# Mutating an antibody Fv against a putative lumazine-binding protein

The target is a putative lumazine-binding protein from Cellvibrionales, or possibly one domain of it: MAAQKLQHFSDHLEIQSVLNLYASAIDKRQWSQLEQVFTPDAVANFIGIGQFDGRQAITDLISSVLCQCAATQHLLGNYEIQVNGDEAHTTCYLSAMHAGLGDYEGKTLTVWGEYTDKLVRTPEGWRITHRQLDSIFAQGDIGLNA

The starting antibody Fv is: VH: QVQLQESGPGLVKPSETLSLTCTVSGFTVGLNFWHWVRQAPGKGLEWLGVILPNGSTYYNTPFTSRLTISVDTSKNQFSLKLSSVTAADTAVYYCARIPLYFDAHWGQGTLVTVSS VL: EIVLTQSPDFQSVTPKEKVTITCRASQSVQINLHWYQQKPDQSPKLLIKHASTLVSGIPSRFSGSGSGTDFTLTINSLEAEDAATYYCQQSFSVLSTFGQGTKLEIK

This is the structural model for those sequences.
Amino acid sequence: MAAQKLQHFSDHLEIQSVLNLYASAIDKRQWSQLEQVFTPDAVANFIGIGQFDGRQAITDLISSVLCQCAATQHLLGNYEIQVNGDEAHTTCYLSAMHAGLGDYEGKTLTVWGEYTDKLVRTPEGWRITHRQLDSIFAQGDIGLNA
Amino acid sequence: QVQLQESGPGLVKPSETLSLTCTVSGFTVGLNFWHWVRQAPGKGLEWLGVILPNGSTYYNTPFTSRLTISVDTSKNQFSLKLSSVTAADTAVYYCARIPLYFDAHWGQGTLVTVSS
Amino acid sequence: EIVLTQSPDFQSVTPKEKVTITCRASQSVQINLHWYQQKPDQSPKLLIKHASTLVSGIPSRFSGSGSGTDFTLTINSLEAEDAATYYCQQSFSVLSTFGQGTKLEIK
């Protein structure tokens, strides 16, 4: 009873830390940190952009979009975390500011959305196996393309 | 504001390499996804491939052995090479910046005829 | 490969009538489906993106609907200038594809 409650609490904290690590890693352009976020065969579905199979393809997309930006900030909140054994399902909100480069200096694009994630417990900790981003609203234009 | 313009030879002999350049104004060529699309006379649009800012390329399956897309940042251009052409490669070729959120930009297209 | 099948291939239409063009994907493309108009000797022109979002400057008589595998482009009260070929395009896969096209002609 006490050990199960402690494990449940520890799992929630670790899972939230994985979600936060994604945001901080991409904002700091620390691409190797995504090895601590995604399984090698993870799938991501960015609604309106596409589906990307494998951690490398996910990293290629994110780095190729964010290289078009100056500073970015991916802020997460309203976490809902459900743990069932060695699997987890989460949702959280996203507010992502993207500052423009060059001719877009001084301009921003902000995307509000929701992440829906599936995670598994691995020997090295929790990792995302499936990520979906639903864009709720976007405001501004800094010339991003894919 | 943004302009894409295809250029290159309008006539290519069979078995040779088709080579086209897209000159870009209004964007930095190294920071964008760039697409090539073609249209055979009287036929529909056919997507050929894309090059990403990190240099990765993705080609439509029939073209993986013959197609090369590359970027020249010093000239703000990107290019297409299609090797071993036949009459079936006769088409209007378009360069494009395909939409993410707001923008879609196409060149005017250039006809390339493959003939002896 | 994600195959997009449009219907009909060709339609002769009367001005002011409602026109519907369909696009069916061989697998789900979610909302990553876009509609283009192409007039003779012109580049394709984007009308609708993400299944239903009207592009700025496109007349409001154009609309799009659907998600997953079944999509519809609608022209409410057709005008003569709408005589063109219409293409759907999916961007769900990095390997993008187009439908075969639907040609609209005025009666």
């Amino acid at each position: 009873m006490a050990a199960q409650k402690l494990q449940h609490f520890s799992d929630h904290l670790e899972i939230q830390s994985v979600l936060n690590l994604y945001a901080s890693a991409i904002d700091k352009r620390q691409w190797s940190q995504l090895e601590q976020v995604f399984t090698p065969d993870a799938v991501a579905n960015f609604i309106g952009i596409g589906q990307f199979d494998g951690r490398q393809a996910i990293t290629d997309l994110i780095s190729s979009v964010l290289c078009q930006c100056a500073a970015t900030q991916h802020l997460l909140g309203n976490y809902e975390i459900q743990v069932n054994g060695d699997e987890a399902h989460t949702t959280c909100y996203l507010s992502a500011m993207h500052a423009g480069l060059g001719d877009y200096e001084g301009k921003t694009l902000t995307v509000w959305g929701e992440y829906t994630d599936k995670l598994v417990r691995t020997p090295e900790g929790w990792r995302i196996t499936h990520r979906q981003l639903d864009s709720i609203f976007a405001q501004g234009d800094i010339g991003l393309n894919a | 504001q943004v302009q894409l313009q295809e250029s290159g030879p309008g006539l290519v002999k069979p078995s040779e390499t088709l080579s086209l350049t897209c000159t870009v104004s209004g964007f930095t060529v190294g920071l964008n996804f760039w697409h090539w699309v073609r249209q055979a006379p009287g036929k529909g649009l056919e997507w050929l491939g894309v090059i990403l800012p990190n240099g990765s390329t993705y080609y439509n399956t029939p073209f993986t052995s013959r197609l090369t897309i590359s970027v020249d940042t010093s000239k703000n251009q990107f290019s297409l090479k299609l090797s071993s052409v036949t009459a079936a490669d006769t088409a209007v070729y378009y360069c494009a910046r395909i939409p993410l959120y707001f923008d879609a930009h196409w060149g005017q297209g250039t006809l390339v005829t493959v003939s002896s | 490969e994600i195959v997009l099948t449009q219907s009909p291939d060709f339609q002769s239409v009367t001005p002011k009538e409602k026109v519907t063009i369909t696009c069916r994907a061989s697998q789900s493309v979610q909302i990553n489906l876009h509609w283009y108009q192409q007039k003779p000797d012109q580049s394709p022109k984007l009308l609708i993106k993400h299944a239903s979002t009207l592009v700025s400057g496109i007349p409001s008589r154009f609309s799009g609907s659907g998600s997953g595998t079944d999509f519809t482009l609608t022209i409410n009260s057709l005008e003569a200038e709408d005589a063109a070929t219409y293409y759907c395009q999916q961007s769900f896969s990095v390997l993008s594809t187009f439908g075969q096209g639907t040609k609209l002609e005025i009666k």

The site comprises a helical stretch of the target from Q56 to Q68, a strand and loop segment from N45 to F52, and the C-terminal residues N145 and A146. Binder residues are marked HC (heavy chain) or LC (light chain) and numbered sequentially along each chain.

All structures and effects on binding are computed, not measured, and reflect how a structure prediction model judges the interface. Each step is compared with the parent sequence, the best design up to that point.

## CDR-H1 and the target's C-terminus

Step 1 is HC N32D, at a CDR-H1 asparagine that rests against target N145 and hydrogen-bonds to it. When introduced into this binder, the mutation is predicted to impair binding severely, and it is dropped. The variant cannot be placed reliably on the target. Aspartate adds a charge and removes a hydrogen-bond donor, either of which could upset the pairing of two amides.

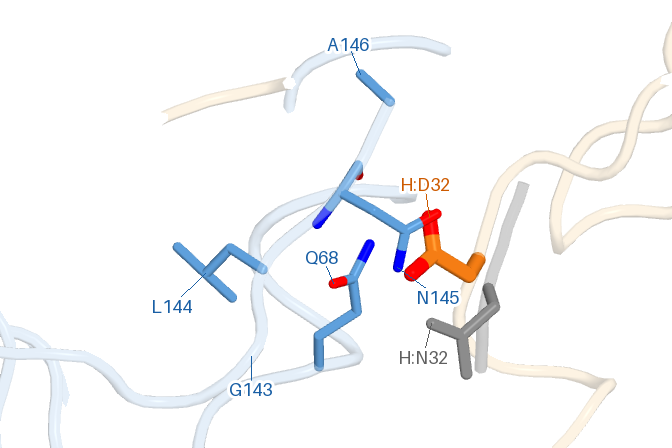
HC N32D, laid onto the parent's pose, is shown with target Q68 and G143 to A146 (old side chain gray, new one orange, target blue). Dashes in these pictures mark polar contacts in a single prediction; only those that persist from model to model count as bonds in the text.

Step 2, HC L31T, replaces a leucine that grazes target C67, Q68 and N145. What it produces is essentially unaltered predicted binding, so the parent sequence stays. Threonine still brushes target Q68 and N145, suggesting that this peripheral side chain contributes little.

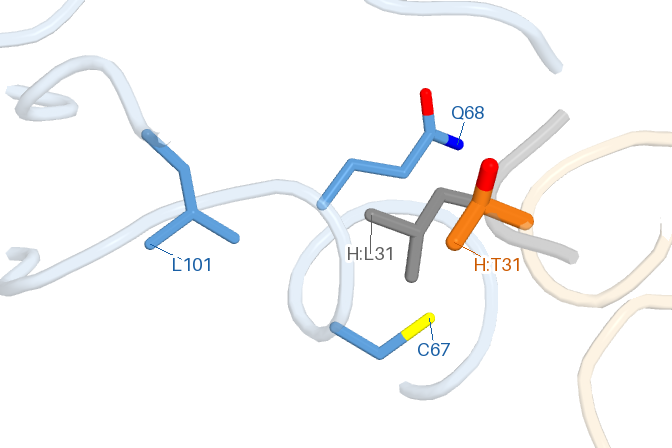
HC L31T is shown with target C67, Q68 and L101.

## The heavy chain along the helix

Step 3 is HC P53Q + HC N54Q in CDR-H2, where the proline lies against target S64 and C67 and the asparagine hydrogen-bonds to target D60. After these mutations, the binder is expected to hold the target far more loosely than the parent sequence does, and both are dropped. No dependable pose emerges. Losing proline may loosen the loop, or the longer side chains may crowd the helix.

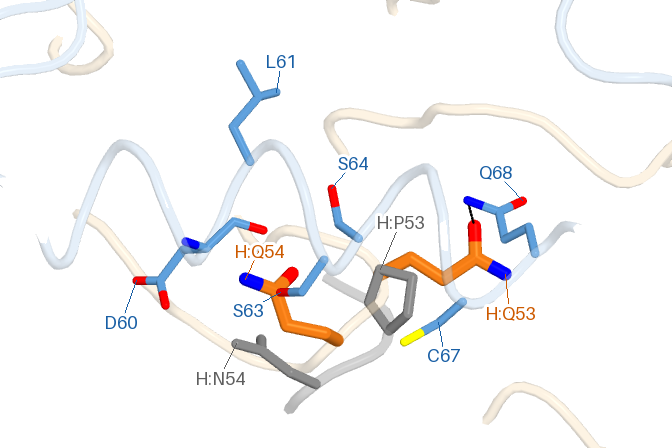
HC P53Q + HC N54Q is shown with target D60, S63, S64 and C67.

Step 4, HC S56G, removes a CDR-H2 side chain in marginal contact with target D60. Set against the parent sequence, the variant has inferior predicted binding and is discarded. Glycine makes no lasting contact, and its flexibility may destabilize the loop.

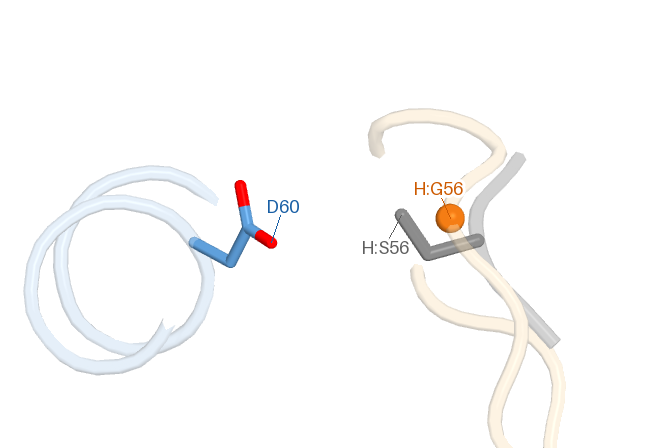
HC S56G is shown with target D60.

Step 5 is HC F33M + HC Y58K. The CDR-H1 phenylalanine touches target L61, S64, V65, N145 and A146, with a backbone hydrogen bond to N145, while the CDR-H2 tyrosine skims target D60. When introduced together, the mutations are predicted to impair binding greatly, and neither is kept. The variant has no reliable placement. Losing a ring that bridges the helix and the C-terminus is a plausible cause, but the lysine could also be responsible.

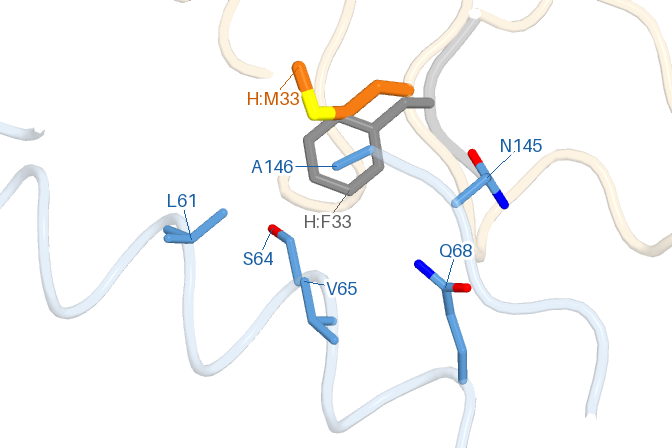
HC F33M, laid onto the parent's pose, is shown with target L61, S64, V65, N145 and A146.

## The light chain and the strand segment

Step 6, LC V94I, changes a CDR-L3 valine that has no persistent target contact. What it produces is tighter predicted binding, and the variant becomes the parent sequence. Isoleucine reaches target F52, so its extra carbon probably adds hydrophobic contact. Elsewhere, HC N54 gains a hydrogen bond to target S63, while some CDR-H3 packing is lost.

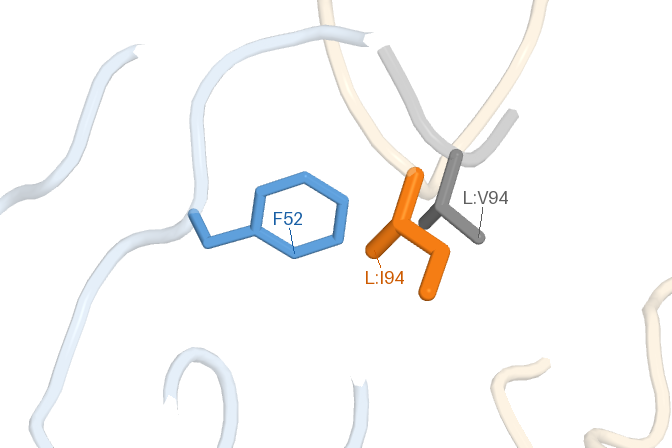
LC V94I is shown with target F52.

Step 7 is LC F92Y, at a CDR-L3 residue that leans on target Q51 and shares a backbone-to-backbone hydrogen bond with it. After this mutation, the modelled binder holds on more loosely than the parent sequence does, so phenylalanine stays. Tyrosine preserves these contacts and adds a hydrogen bond to target Q51, so the contacts do not explain the loss.

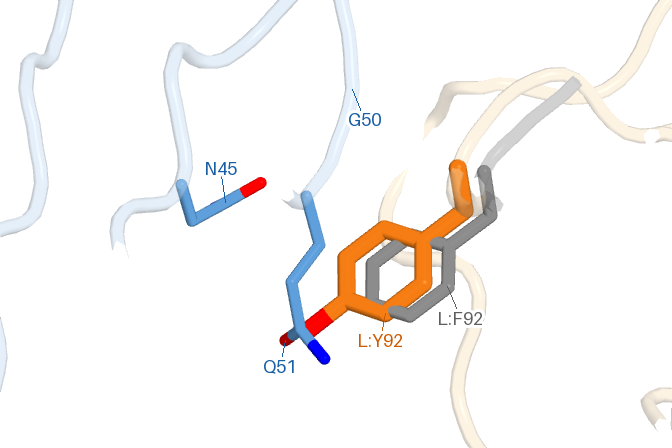
LC F92Y is shown with target N45, G50 and Q51.

Step 8, LC N32T, replaces a CDR-L1 asparagine that now hydrogen-bonds to the backbone of target I49. Set against the parent sequence, the variant is indistinguishable in predicted binding and is not adopted. Threonine instead sits against target G48 and I49, which may offset the lost bond.

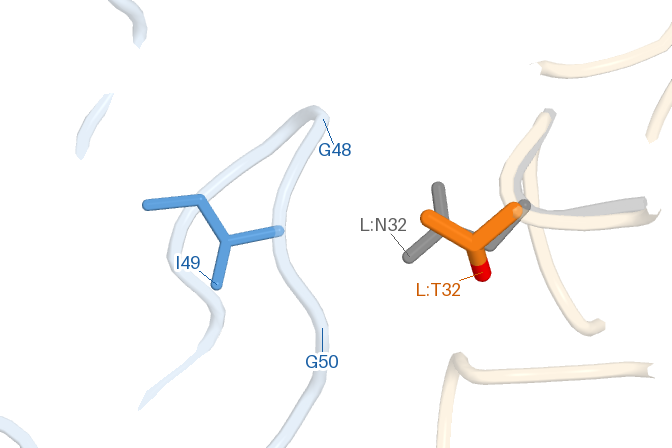
LC N32T is shown with target G48, I49 and G50.

## The helix, the strand segment and the C-terminus

Step 9 is HC N54S + LC N32E. HC N54 hydrogen-bonds to target D60, S63 and S64, and LC N32 to the backbone of target I49. When introduced into this binder, the pair is predicted to improve binding, and both are carried forward. Serine keeps only a backbone hydrogen bond to target S64, while glutamate bonds to the backbone of target G48 and lies along G48 to G50. The broader light-chain contact may outweigh the lost bonds, though neither mutation is tested alone.

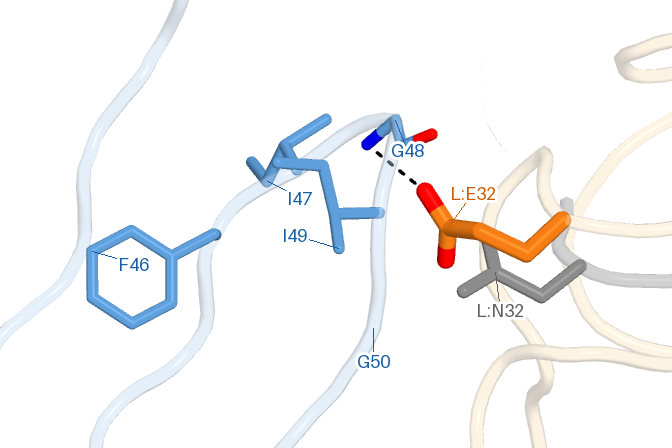
LC N32E is shown with target F46 to G50.

Step 10, HC P99T, alters a CDR-H3 proline with no stable target contact. What it produces is tighter computed binding, and it joins the parent sequence. Threonine meets target A146, and the backbone of HC L31 gains a hydrogen bond to target N145, while HC F33 loses its packing against target L61 and A146. Removing proline's constraint may let the loops settle differently around the C-terminus.

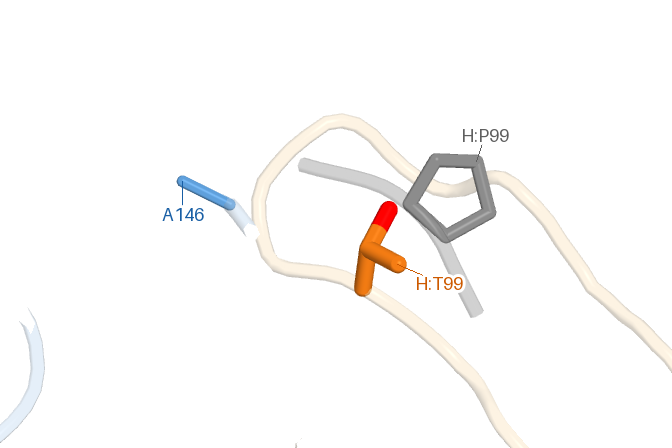
HC P99T is shown with target A146.

Step 11 is HC L52S + HC S56K. Both CDR-H2 residues touch target D60, and the serine now hydrogen-bonds to it. After these mutations, the binder is expected to hold on much more loosely than the parent sequence does, and they are discarded. The new serine bonds to target D60, but lysine only rests against it despite their opposite charges. Lost leucine packing, or disturbed contacts at target N145 and S64, may account for the drop.

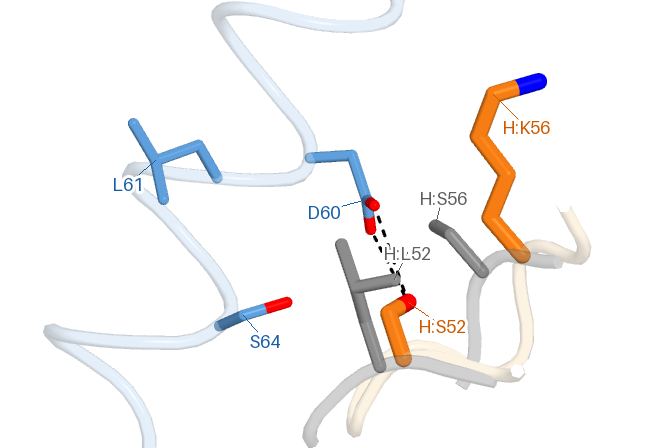
HC L52S + HC S56K is shown with target D60, L61 and S64.

Step 12 is HC S54N + HC Y101R. The serine touches target S63 and S64 and hydrogen-bonds to S64, while the CDR-H3 tyrosine touches target I49 and A146 and pairs backbones with A146. Set against the parent sequence, the variant has superior predicted binding and replaces it. The restored asparagine bonds to target D60, S63 and S64, whereas arginine retains only packing with target A146. The recovered polar network is a plausible cause, but its effect cannot be separated from the arginine's.

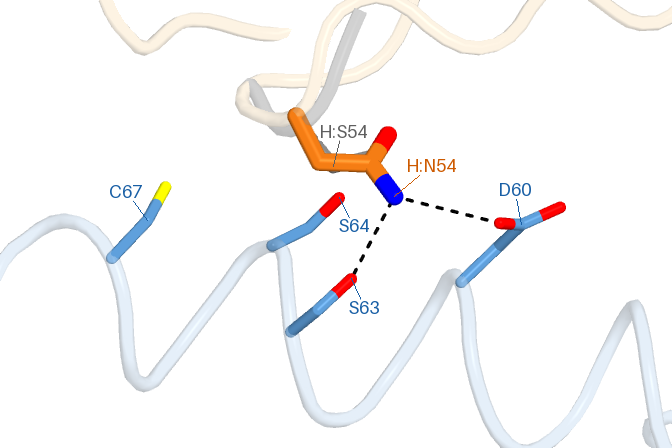
HC S54N is shown with target D60, S63, S64 and C67.

## CDR-L3 at target Q51

Step 13, LC F92L, replaces the ring lying against target G50 and Q51. When introduced into this binder, it has no appreciable effect on predicted binding and is not kept. Leucine preserves both the packing and the backbone bond to target Q51, so aromaticity appears unnecessary.

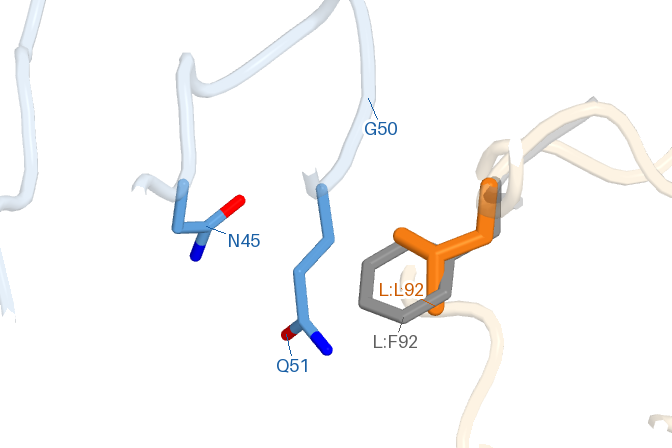
LC F92L is shown with target N45, G50 and Q51.

Step 14, LC F92S, puts a small polar residue at the same contact with target G50 and Q51. What it produces is essentially unchanged modelled binding, and the parent sequence stands. The packing disappears, but the backbone bond survives. This position probably works mainly through its backbone, although the tyrosine result shows that the side chain can still matter.

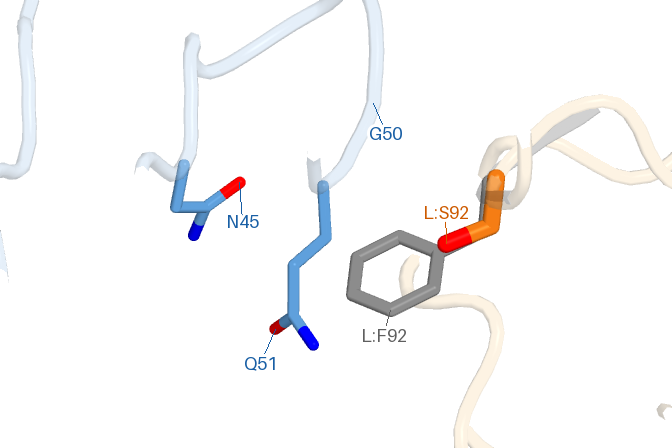
LC F92S is shown with target N45, G50 and Q51.

## Around target D60 and N145

Step 15 is HC F33L + HC Y58F. HC F33 now touches target N145, while HC Y58 covers target A57 and D60 and hydrogen-bonds to D60. After these mutations, the binder is predicted to hold on more loosely than the parent sequence does, and both are dropped. Leucine scarcely reaches target N145, and the new phenylalanine keeps its packing but lacks the bonding hydroxyl. Either loss could contribute.

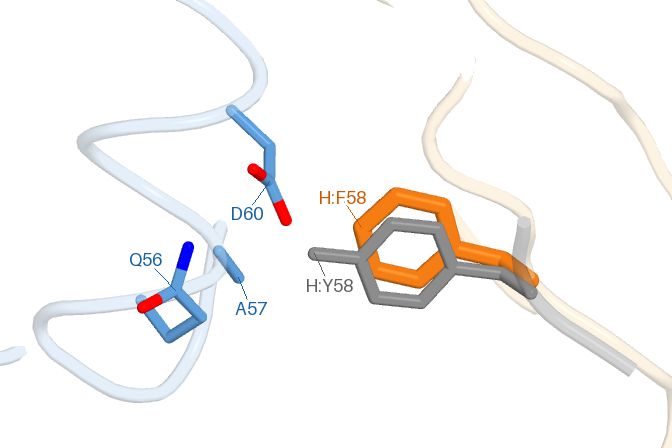
HC Y58F is shown with target Q56, A57 and D60.

Step 16 is HC T99F + LC S91H. The threonine contacts target A146, and the CDR-L3 serine grazes target I49 and G50. Set against the parent sequence, the variant has inferior predicted binding and is not adopted. Phenylalanine shifts to target N145, histidine only brushes target I49, and HC L100 loses contact with target L61. The added bulk may displace the loops, at a cost that new hydrogen bonds to the C-terminus do not repay.

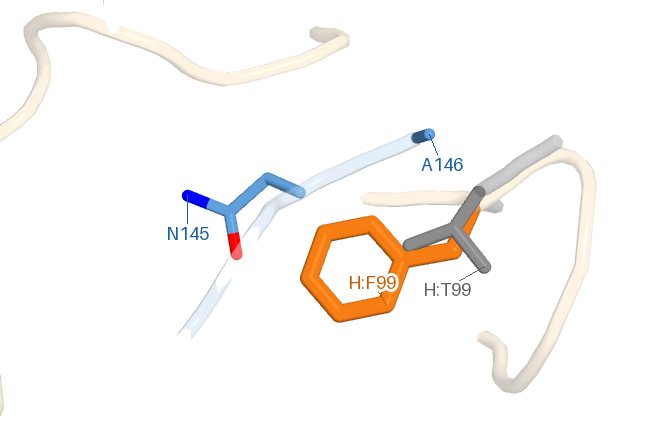
HC T99F is shown with target N145 and A146.

## The whole interface

The best design comes from step 12 and carries HC P99T + HC Y101R + LC N32E + LC V94I, with HC N54 restored. Its interface is confidently modelled, and its predicted binding is far better than that of the starting Fv.

Its sequence is: VH: QVQLQESGPGLVKPSETLSLTCTVSGFTVGLNFWHWVRQAPGKGLEWLGVILPNGSTYYNTPFTSRLTISVDTSKNQFSLKLSSVTAADTAVYYCARITLRFDAHWGQGTLVTVSS VL: EIVLTQSPDFQSVTPKEKVTITCRASQSVQIELHWYQQKPDQSPKLLIKHASTLVSGIPSRFSGSGSGTDFTLTINSLEAEDAATYYCQQSFSILSTFGQGTKLEIK

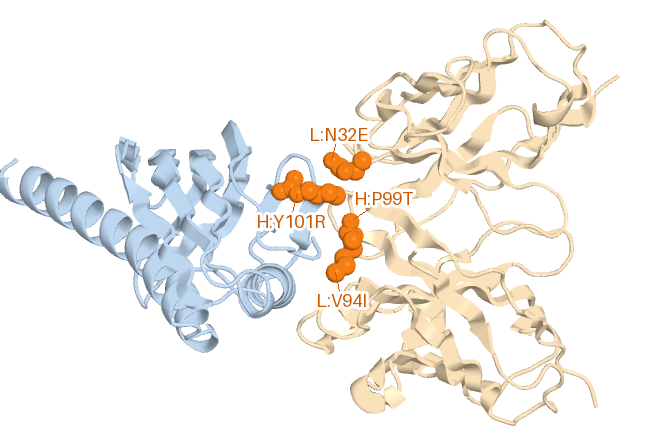
The final complex is shown with the target pale blue, the binder pale orange and the side chains that differ from the start as orange spheres.

Along the helix, the predictions favor neutral hydrogen-bonding partners: an amide at HC N54 for target D60, S63 and S64, and a hydroxyl-bearing ring at HC Y58, supported by HC L52, HC P53 and HC S56. Around target N145 and A146, they favor an amide at HC N32, an aromatic ring at HC F33 and a compact threonine at HC 99. HC R97 bonds to target N145, and hydrophobic HC L100 spans target I49, L61 and A146.

On the strand segment, they favor designs that keep the backbone bond from LC 92 to target Q51, with phenylalanine, leucine or serine serving about equally. Isoleucine is preferred to valine at LC 94, although its contact with target F52 is not evident in the final model. Glutamate at LC 32 and arginine at HC 101 are supported only as members of pairs.

The predictions disfavor aspartate at HC 32, glycine at HC 56 and tyrosine at LC 92. Paired mutations suggest, less specifically, avoiding glutamines at HC 53 and HC 54, serine at HC 52 with lysine at HC 56, replacement of HC F33 and HC Y58, and added bulk at HC 99 and LC 91.